Mutating a nanobody against a Thiocapsa helix-turn-helix domain protein

The target is a helix-turn-helix domain protein from Thiocapsa: MNRELSRSEQIGQRLTSTRIRNGWSIEELALHTNGTISKSRISNFEAGLRRPDIEIAEILATTFGDVSAAWLLKLEKSPDSSAQRPKDEPTKIAGQGSVRGFL

The starting nanobody, numbered sequentially along its chain: QVQLVESGGGLVQAGGSLRLSCAASGSVSRLLPMGWYRQAPGKQREVVATSSDGGITGYADSVKGRFTISRDNDKNTVDLQMNNLKPEDTADYYCRAKVWRGPGYSDTYWGQGTQVTVSS

A model of the two together, with the target as the first chain:
């Protein structure tokens, strides 16, 4: 039987799968971050040898656009991109504003 | 059902400038990463410049300081301002975009390409 993956390895798997779904090599992902996250750092994160901190996860989520930093860090089960909500999100406040739910 | 249309290519003298534009149309809910790639004769396609939905831009080393990518999410366009062009910039230039389709899902589209030729 396969061994149980560590939290860092699970985070790495999410990063790898998201990068591959975007059609990017590790070098291309590094370029998409404007070099803020080097190829070697991305490789280490994907292998589970290091864990992205919150700032790094936010940069990655912004770069991908379709997953949240919380999901990348295994804090959520769903790849919810709430930090980058669609522009056409419904308004729930009478008048000019919106009401955010408990989600 | 998304179409990407490039424009702005052509023939230019070395040291000159061109501005490429890419417009997305069709079932575009939200554009995610957009970018420009190029392919010179006999070479593999390479990334030139990228722009994330969140404003992060990236450039290949060979074009840093000379090319500037910009996007307009309201018009669904991404432009590439190319300055100080060199003969080695000669290539077919392709627009690539990802379109959001739901949490964790997106589709990738390519344009037909536009030719840039830089003569000495």
């Amino acid at each position: 039987m396969n061994r149980e993956l560590s939290r860092s390895e699970q985070i790495g798997q999410r990063l790898t799968s998201t990068r591959i779904r975007n059609g990017w090599s590790i070098e291309e992902l590094a370029l998409h971050t404007n070099g803020t996250i080097s190829k070697s750092r991305i490789s280490n994160f994907e292998a589970g040898l290091r864990r992205p901190d919150i700032e790094i996860a936010e940069i990655l989520a912004t770069t991908f656009g379709d997953v949240s930093a919380a999901w990348l860090l295994k804090l959520e089960k769903s790849p919810d991109s709430s930090a980058q909500r669609p522009k056409d999100e419904p308004t729930k406040i009478a008048g000019q504003g919106s009401v955010r739910g408990f989600l | 059902q998304v179409q990407l249309v490039e424009s702005g290519g052509g023939l230019v003298q070395a040291g000159g400038s061109l501005r490429l534009s890419c417009a997305a149309s069709g079932s575009v809910s939200r554009l995610l990463p957009m970018g420009w790639y190029r392919q010179a004769p006999g070479k593999q396609r390479e990334v030139v410049a990228t722009s994330s939905d969140g404003g992060i831009t990236g450039y290949a080393d060979s074009v840093k300081g000379r090319f500037t990518i910009s996007r307009d999410n309201d018009k669904n366009t991404v432009d590439l301002q190319m300055n100080n062009l060199k003969p080695e910039d000669t290539a077919d230039y392709y627009c690539r975009a990802k379109v959001w389709r739901g949490p964790g899902y997106s589709d990738t589209y390519w344009g037909q390409g536009t030719q840039v030729t830089v003569s000495s």

All structures and binding effects here are model predictions, and experiments might show otherwise.

Step 1 combines L32M, P33G, T50H and P103Q, and scores below the starting design. In that design, the nanobody's Leu32 rests on target Gly65 and Asp66, Pro33 on target Trp24 and Pro103 on target Pro79, while Thr50 hydrogen-bonds to target His32. The variant cannot be placed reliably on the target, and no single mutation can be blamed.

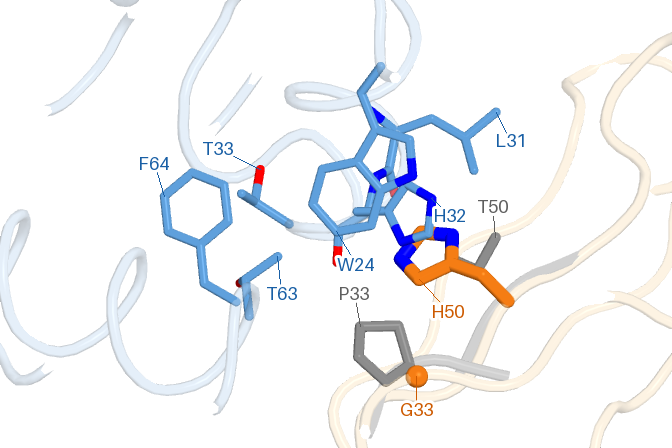
T50H and P33G laid onto the earlier pose near target Trp24 and His32, with old side chains gray, new ones orange and target residues blue. Dashes in these pictures mark polar contacts in a single prediction; some don't hold up in repeat predictions, and the text doesn't count them.

Step 2, R96G, leaves predicted affinity about unchanged and is not kept. The nanobody's Arg96 donates a hydrogen bond to the backbone of target Asn22. Glycine makes no lasting contact and the pose shifts, so that bond appears dispensable.

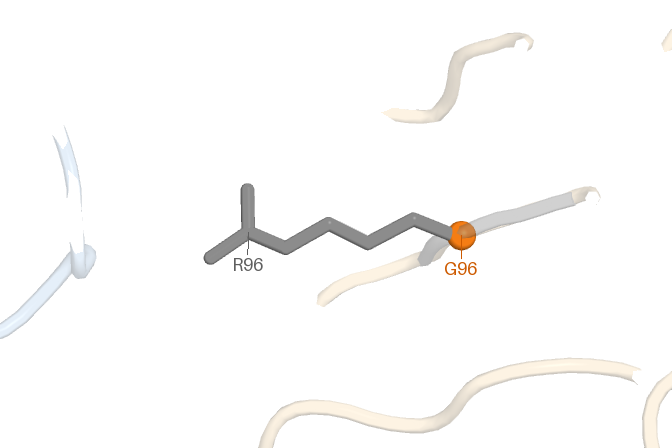
R96G, with the old binder laid onto the new pose.

Step 3 makes D53E, G58D, Y105I and S106N, a set the calculation disfavors. Of the original nanobody residues, only Ser106 has a firm contact, a hydrogen bond to target Asp66. Gly58 grazes target Leu31 and Asn34, Tyr105 grazes target Arg21 and Asp66, and Asp53 has no regular partner. Without a dependable model of the variant complex, the cause stays open.

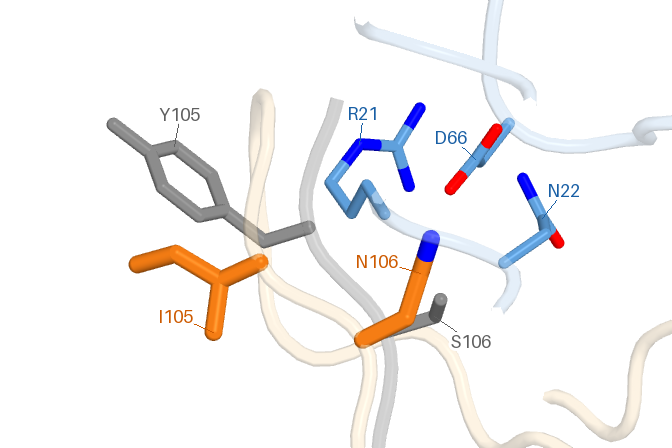
S106N and Y105I on the earlier pose, beside target Arg21, Asn22 and Asp66.

Step 4 brings in V28I, Y105R and T108D, which together are expected to enhance affinity. All three enter the parent sequence, the best design so far. Nanobody positions 28 and 108 have no persistent target contact before or after. Where Tyr105 brushes target Arg21 and Asp66, Arg105 brushes only Asp66, in a shifted pose. A positive charge near that carboxylate may help, but these faint contacts do not establish the reason.

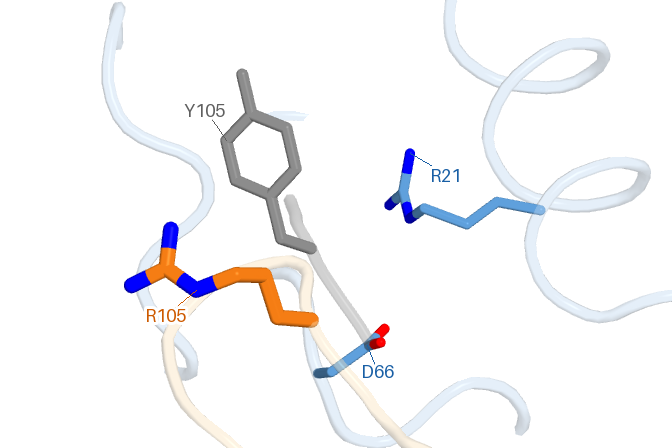
Y105R with target Arg21 and Asp66.

Step 5 is P103G, a large predicted loss. In the parent sequence, Pro103 of CDR3 lies against target Pro79 and Asp80, and with glycine no credible pose emerges. The mutation removes the ring's packing surface and frees the backbone, so it probably costs both contact and loop shape.

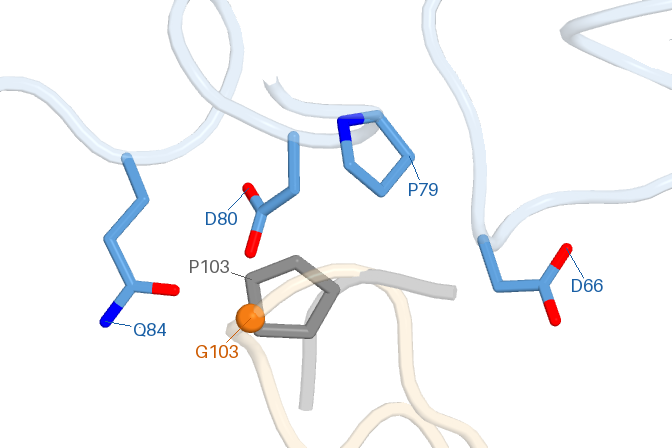
P103G near target Asp66, Pro79, Asp80 and Gln84.

In step 6, the combination of P33M, T50P, Y59F and S106R scores far below the parent sequence. Beforehand, the nanobody's Pro33 sits against target Trp24 and Thr50 against target Leu31 and His32, while its Tyr59 and Ser106 make only glancing contact. The variant's placement is uncertain. Proline could disturb the strand at position 50, or the longer side chains could crowd the interface, but neither effect is isolated.

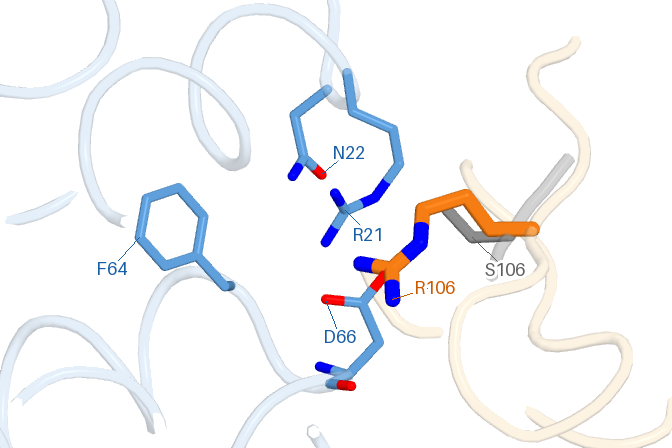
S106R on the earlier pose, near target Arg21, Asn22 and Asp66.

Step 7 tries S29P, R30D and K98R, and is expected to reduce affinity sharply. The nanobody's Lys98 lies along target Asn22, Arg30 skims target Gly65, Ser81 and Arg85, and Ser29 has no stable contact. No trustworthy pose remains afterward. An aspartate might be unwelcome near target Asp66, or arginine's broad tip might not fit the lysine's site, though both are guesses.

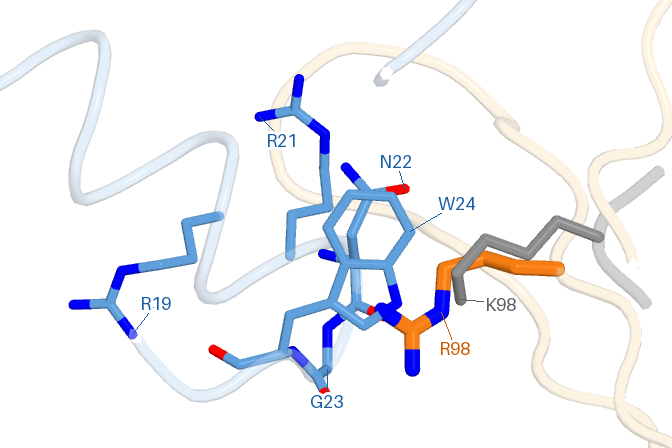
K98R on the earlier pose, beside target Arg21, Asn22 and Trp24.

Step 8 makes S106N alone, a predicted gain that joins the parent sequence. By now the nanobody's Ser106 only brushes target Asn22 and Asp66, whereas Asn106 hydrogen-bonds to both as the pose adjusts. Its amide reaches farther than a hydroxyl and offers both a donor and an acceptor, which plausibly lets it bridge them. The same mutation is in the disfavored set of step 3, so that result likely reflects its companions or the earlier background.

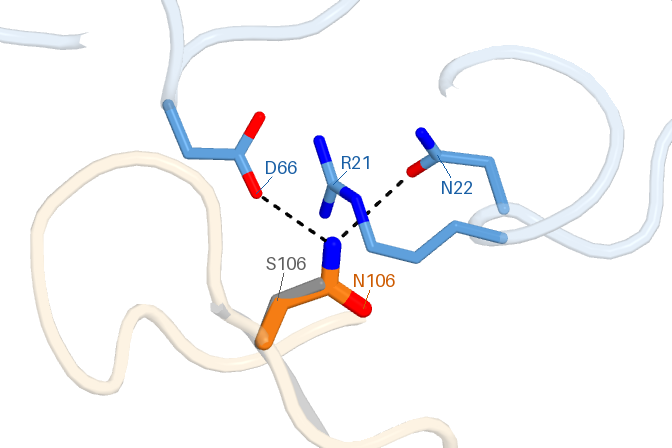
S106N with target Arg21, Asn22 and Asp66.

With I56L, step 9 scores below the parent sequence. Ile56 in CDR2 contacts target Thr33 and Thr62, but leucine keeps only Thr62 and the pose moves. The two side chains are equal in size, so the position of the branch seems to matter for fitting this surface.

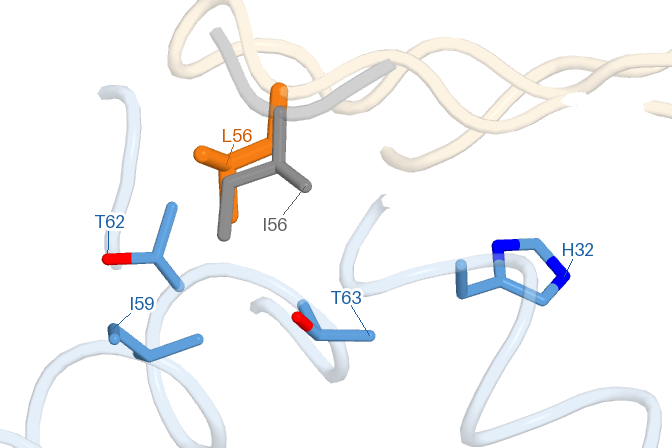
I56L, with the old binder laid onto the new pose, near target His32, Thr62 and Thr63.

Step 10 groups L32Y, G104Y and R105D, and the calculation strongly disfavors it. All three original nanobody residues meet target Asp66: Leu32 by packing, and Gly104 and Arg105 through backbone hydrogen bonds. Gly104 also bonds to target Arg21. The variant has no reliable pose. Bulky rings and a negative charge around a closely held aspartate are each plausible culprits.

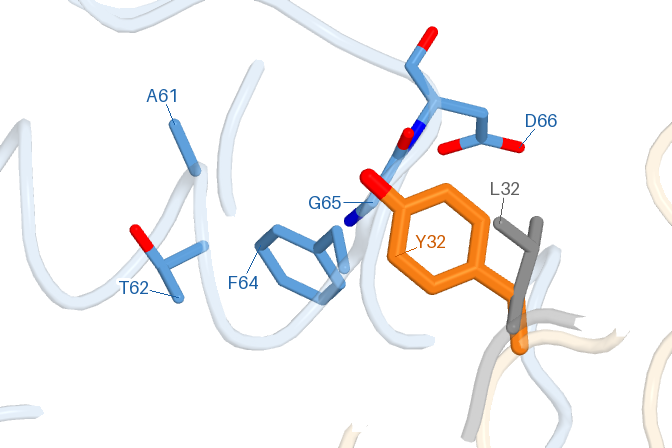
L32Y on the earlier pose, near target Phe64, Gly65 and Asp66.

Step 11, P33N, scores above the parent sequence and is carried forward. The nanobody's Asn33 leans on target Trp24, as proline does, so the visible differences lie elsewhere. In the shifted pose, nanobody Arg30 gains a hydrogen bond to target Gln84, and nanobody Thr50 regains its bond to target His32 while leaving target Leu31. The benefit may come from this reseating of the binder.

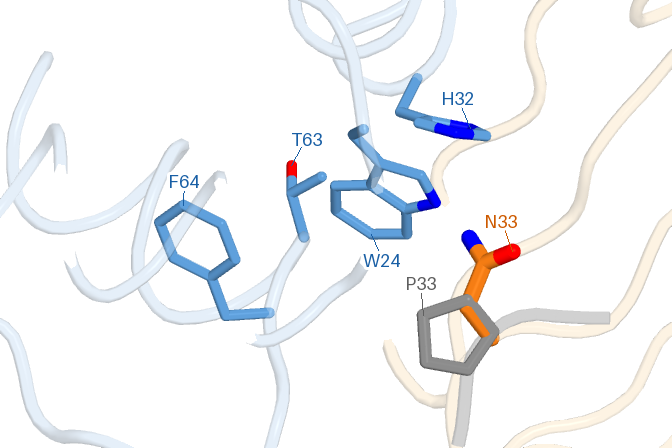
P33N among target Trp24, His32, Thr63 and Phe64.

K98L, in step 12, is expected to reduce affinity greatly. The nanobody's Lys98 now lies against target Asn22 and Trp24 and hydrogen-bonds to the Asn22 backbone. The leucine variant cannot be positioned with confidence. Leucine is shorter and has no side-chain donor, which suggests that this site needs reach and a polar tip as well as nonpolar packing.

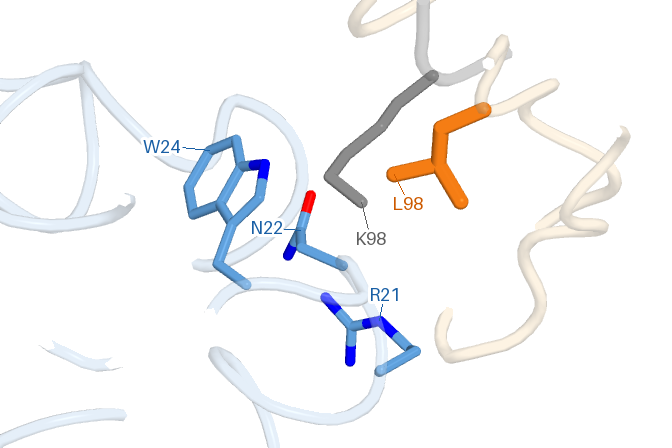
K98L with target Arg21, Asn22 and Trp24.

Step 13 is the reversion I28V, which scores about level with the parent sequence, so Ile28 stays. Neither side chain holds a contact with the target. The pose shifts and nanobody Arg30 loses its bond to target Gln84, suggesting that neither this bond nor the extra methyl group contributes much.

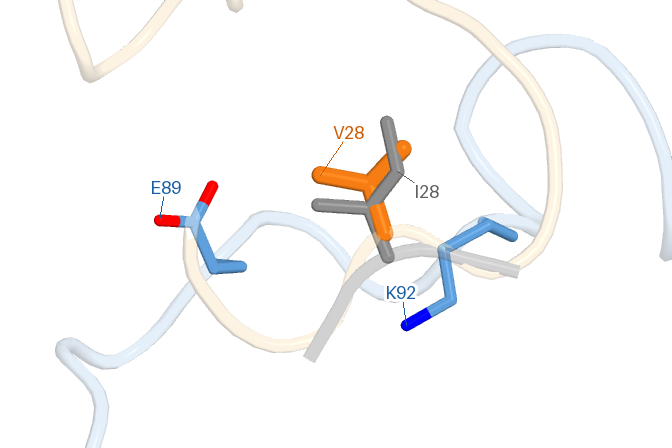
I28V, with the old binder laid onto the new pose, near target Glu89 and Lys92.

Step 14 applies R30I, L32I, Y59D and R105L, for a large predicted loss. In the parent sequence, Arg30 bonds to target Gln84, Leu32 covers target Gly65 and Asp66, Tyr59 grazes target Leu31, and the Arg105 backbone bonds to target Asp66. The variant yields no convincing complex. Losing positive charge or changing the branching near target Asp66 could be responsible, but the effects cannot be separated.

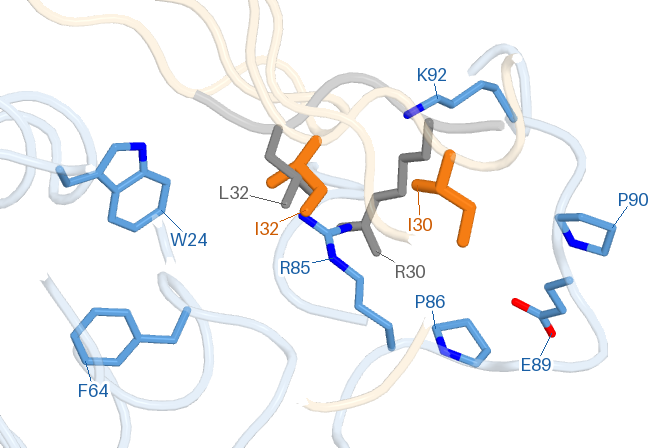
R30I and L32I with target Trp24, Phe64, Arg85 and Pro86.

Step 15 combines T50S, S52A, T57P and G102R; the set is favored by the calculation and kept whole. The nanobody's Ser50 preserves threonine's hydrogen bond and packing with target His32. Light touches become firmer as Ala52 settles against target Thr63 and the Pro57 backbone bonds to target Asn34. Arg102, like the glycine it replaces, only skims target Asp66. The pose shifts, and the nanobody gives up hydrogen bonds from Arg30 to target Gln84 and from Tyr37 to target Glu28, plus the contact of Ile56 with target Thr33. The new CDR2 contacts may outweigh these, though no mutation can be credited alone.

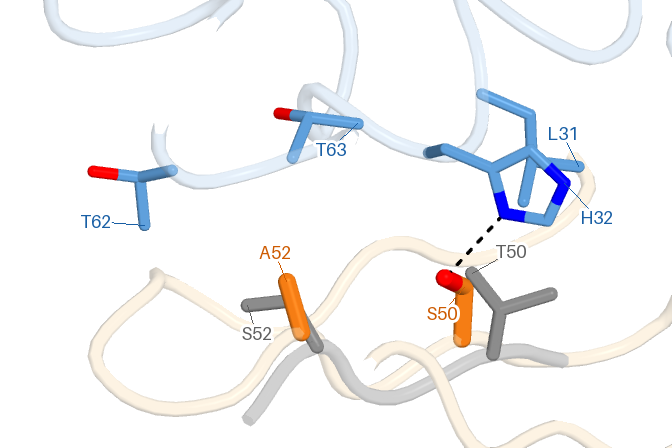
T50S and S52A with target Leu31, His32, Thr62 and Thr63.

Step 16, S50A, scores far below the parent sequence. It removes only the hydroxyl of nanobody Ser50, which hydrogen-bonds to target His32, and a reliable pose disappears with it. That bond is probably an anchor. Threonine and serine can both make it, while histidine and proline at this position appear only in disfavored sets.

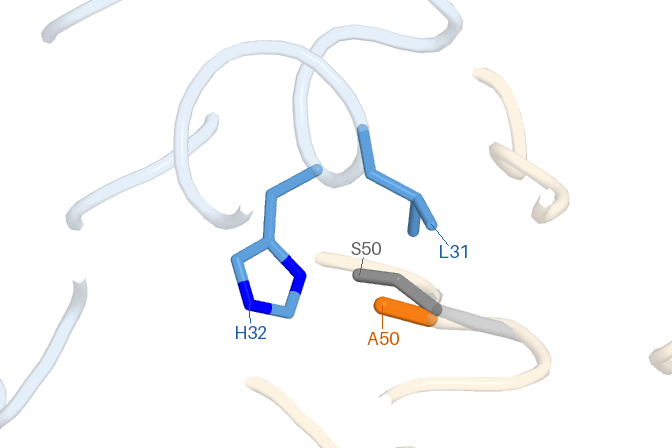
S50A on the earlier pose, beside target Leu31 and His32.

The best design comes from step 15 and carries V28I, P33N, T50S, S52A, T57P, G102R, Y105R, S106N and T108D. It scores far above the start, with a confidently modelled interface: QVQLVESGGGLVQAGGSLRLSCAASGSISRLLNMGWYRQAPGKQREVVASSADGGIPGYADSVKGRFTISRDNDKNTVDLQMNNLKPEDTADYYCRAKVWRRPGRNDDYWGQGTQVTVSS

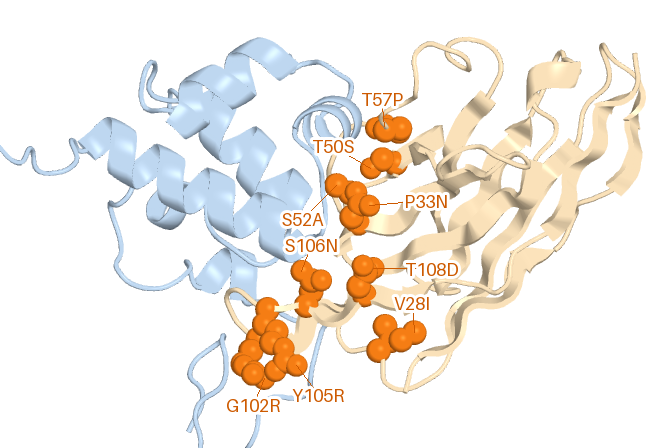
The whole final complex, with the target pale blue, the binder pale orange and side chains that differ from the start as orange spheres.

The predictions favor a binder that surrounds the target's Asn22 and Asp66 with hydrogen bonds. In CDR3, that means a long donor, Lys98, reaching target Asn22, and an amide, Asn106, bridging target Asn22 and Asp66. The backbones of nanobody Gly104 and Arg105 also hold target Asp66, with nanobody Leu32 and Trp100 packed around it, while the rigid Pro103 meets target Pro79.

Elsewhere on the nanobody, they favor a small hydroxyl side chain at position 50 for target His32, asparagine over proline at 33 beside target Trp24, and isoleucine over leucine at 56. Ala52 and Pro57 suit target Thr63 and Asn34 in the model, although their support comes only from a combined change. Nanobody positions 28 and 96 tolerate the substitutions tried.

The clearest things to avoid, by these predictions, are removing the hydroxyl at 50, replacing Lys98 with a nonpolar residue like leucine and loosening Pro103 to glycine. Extra bulk or negative charge near target Asp66 also looks risky, but that rests on mutations tested only in groups.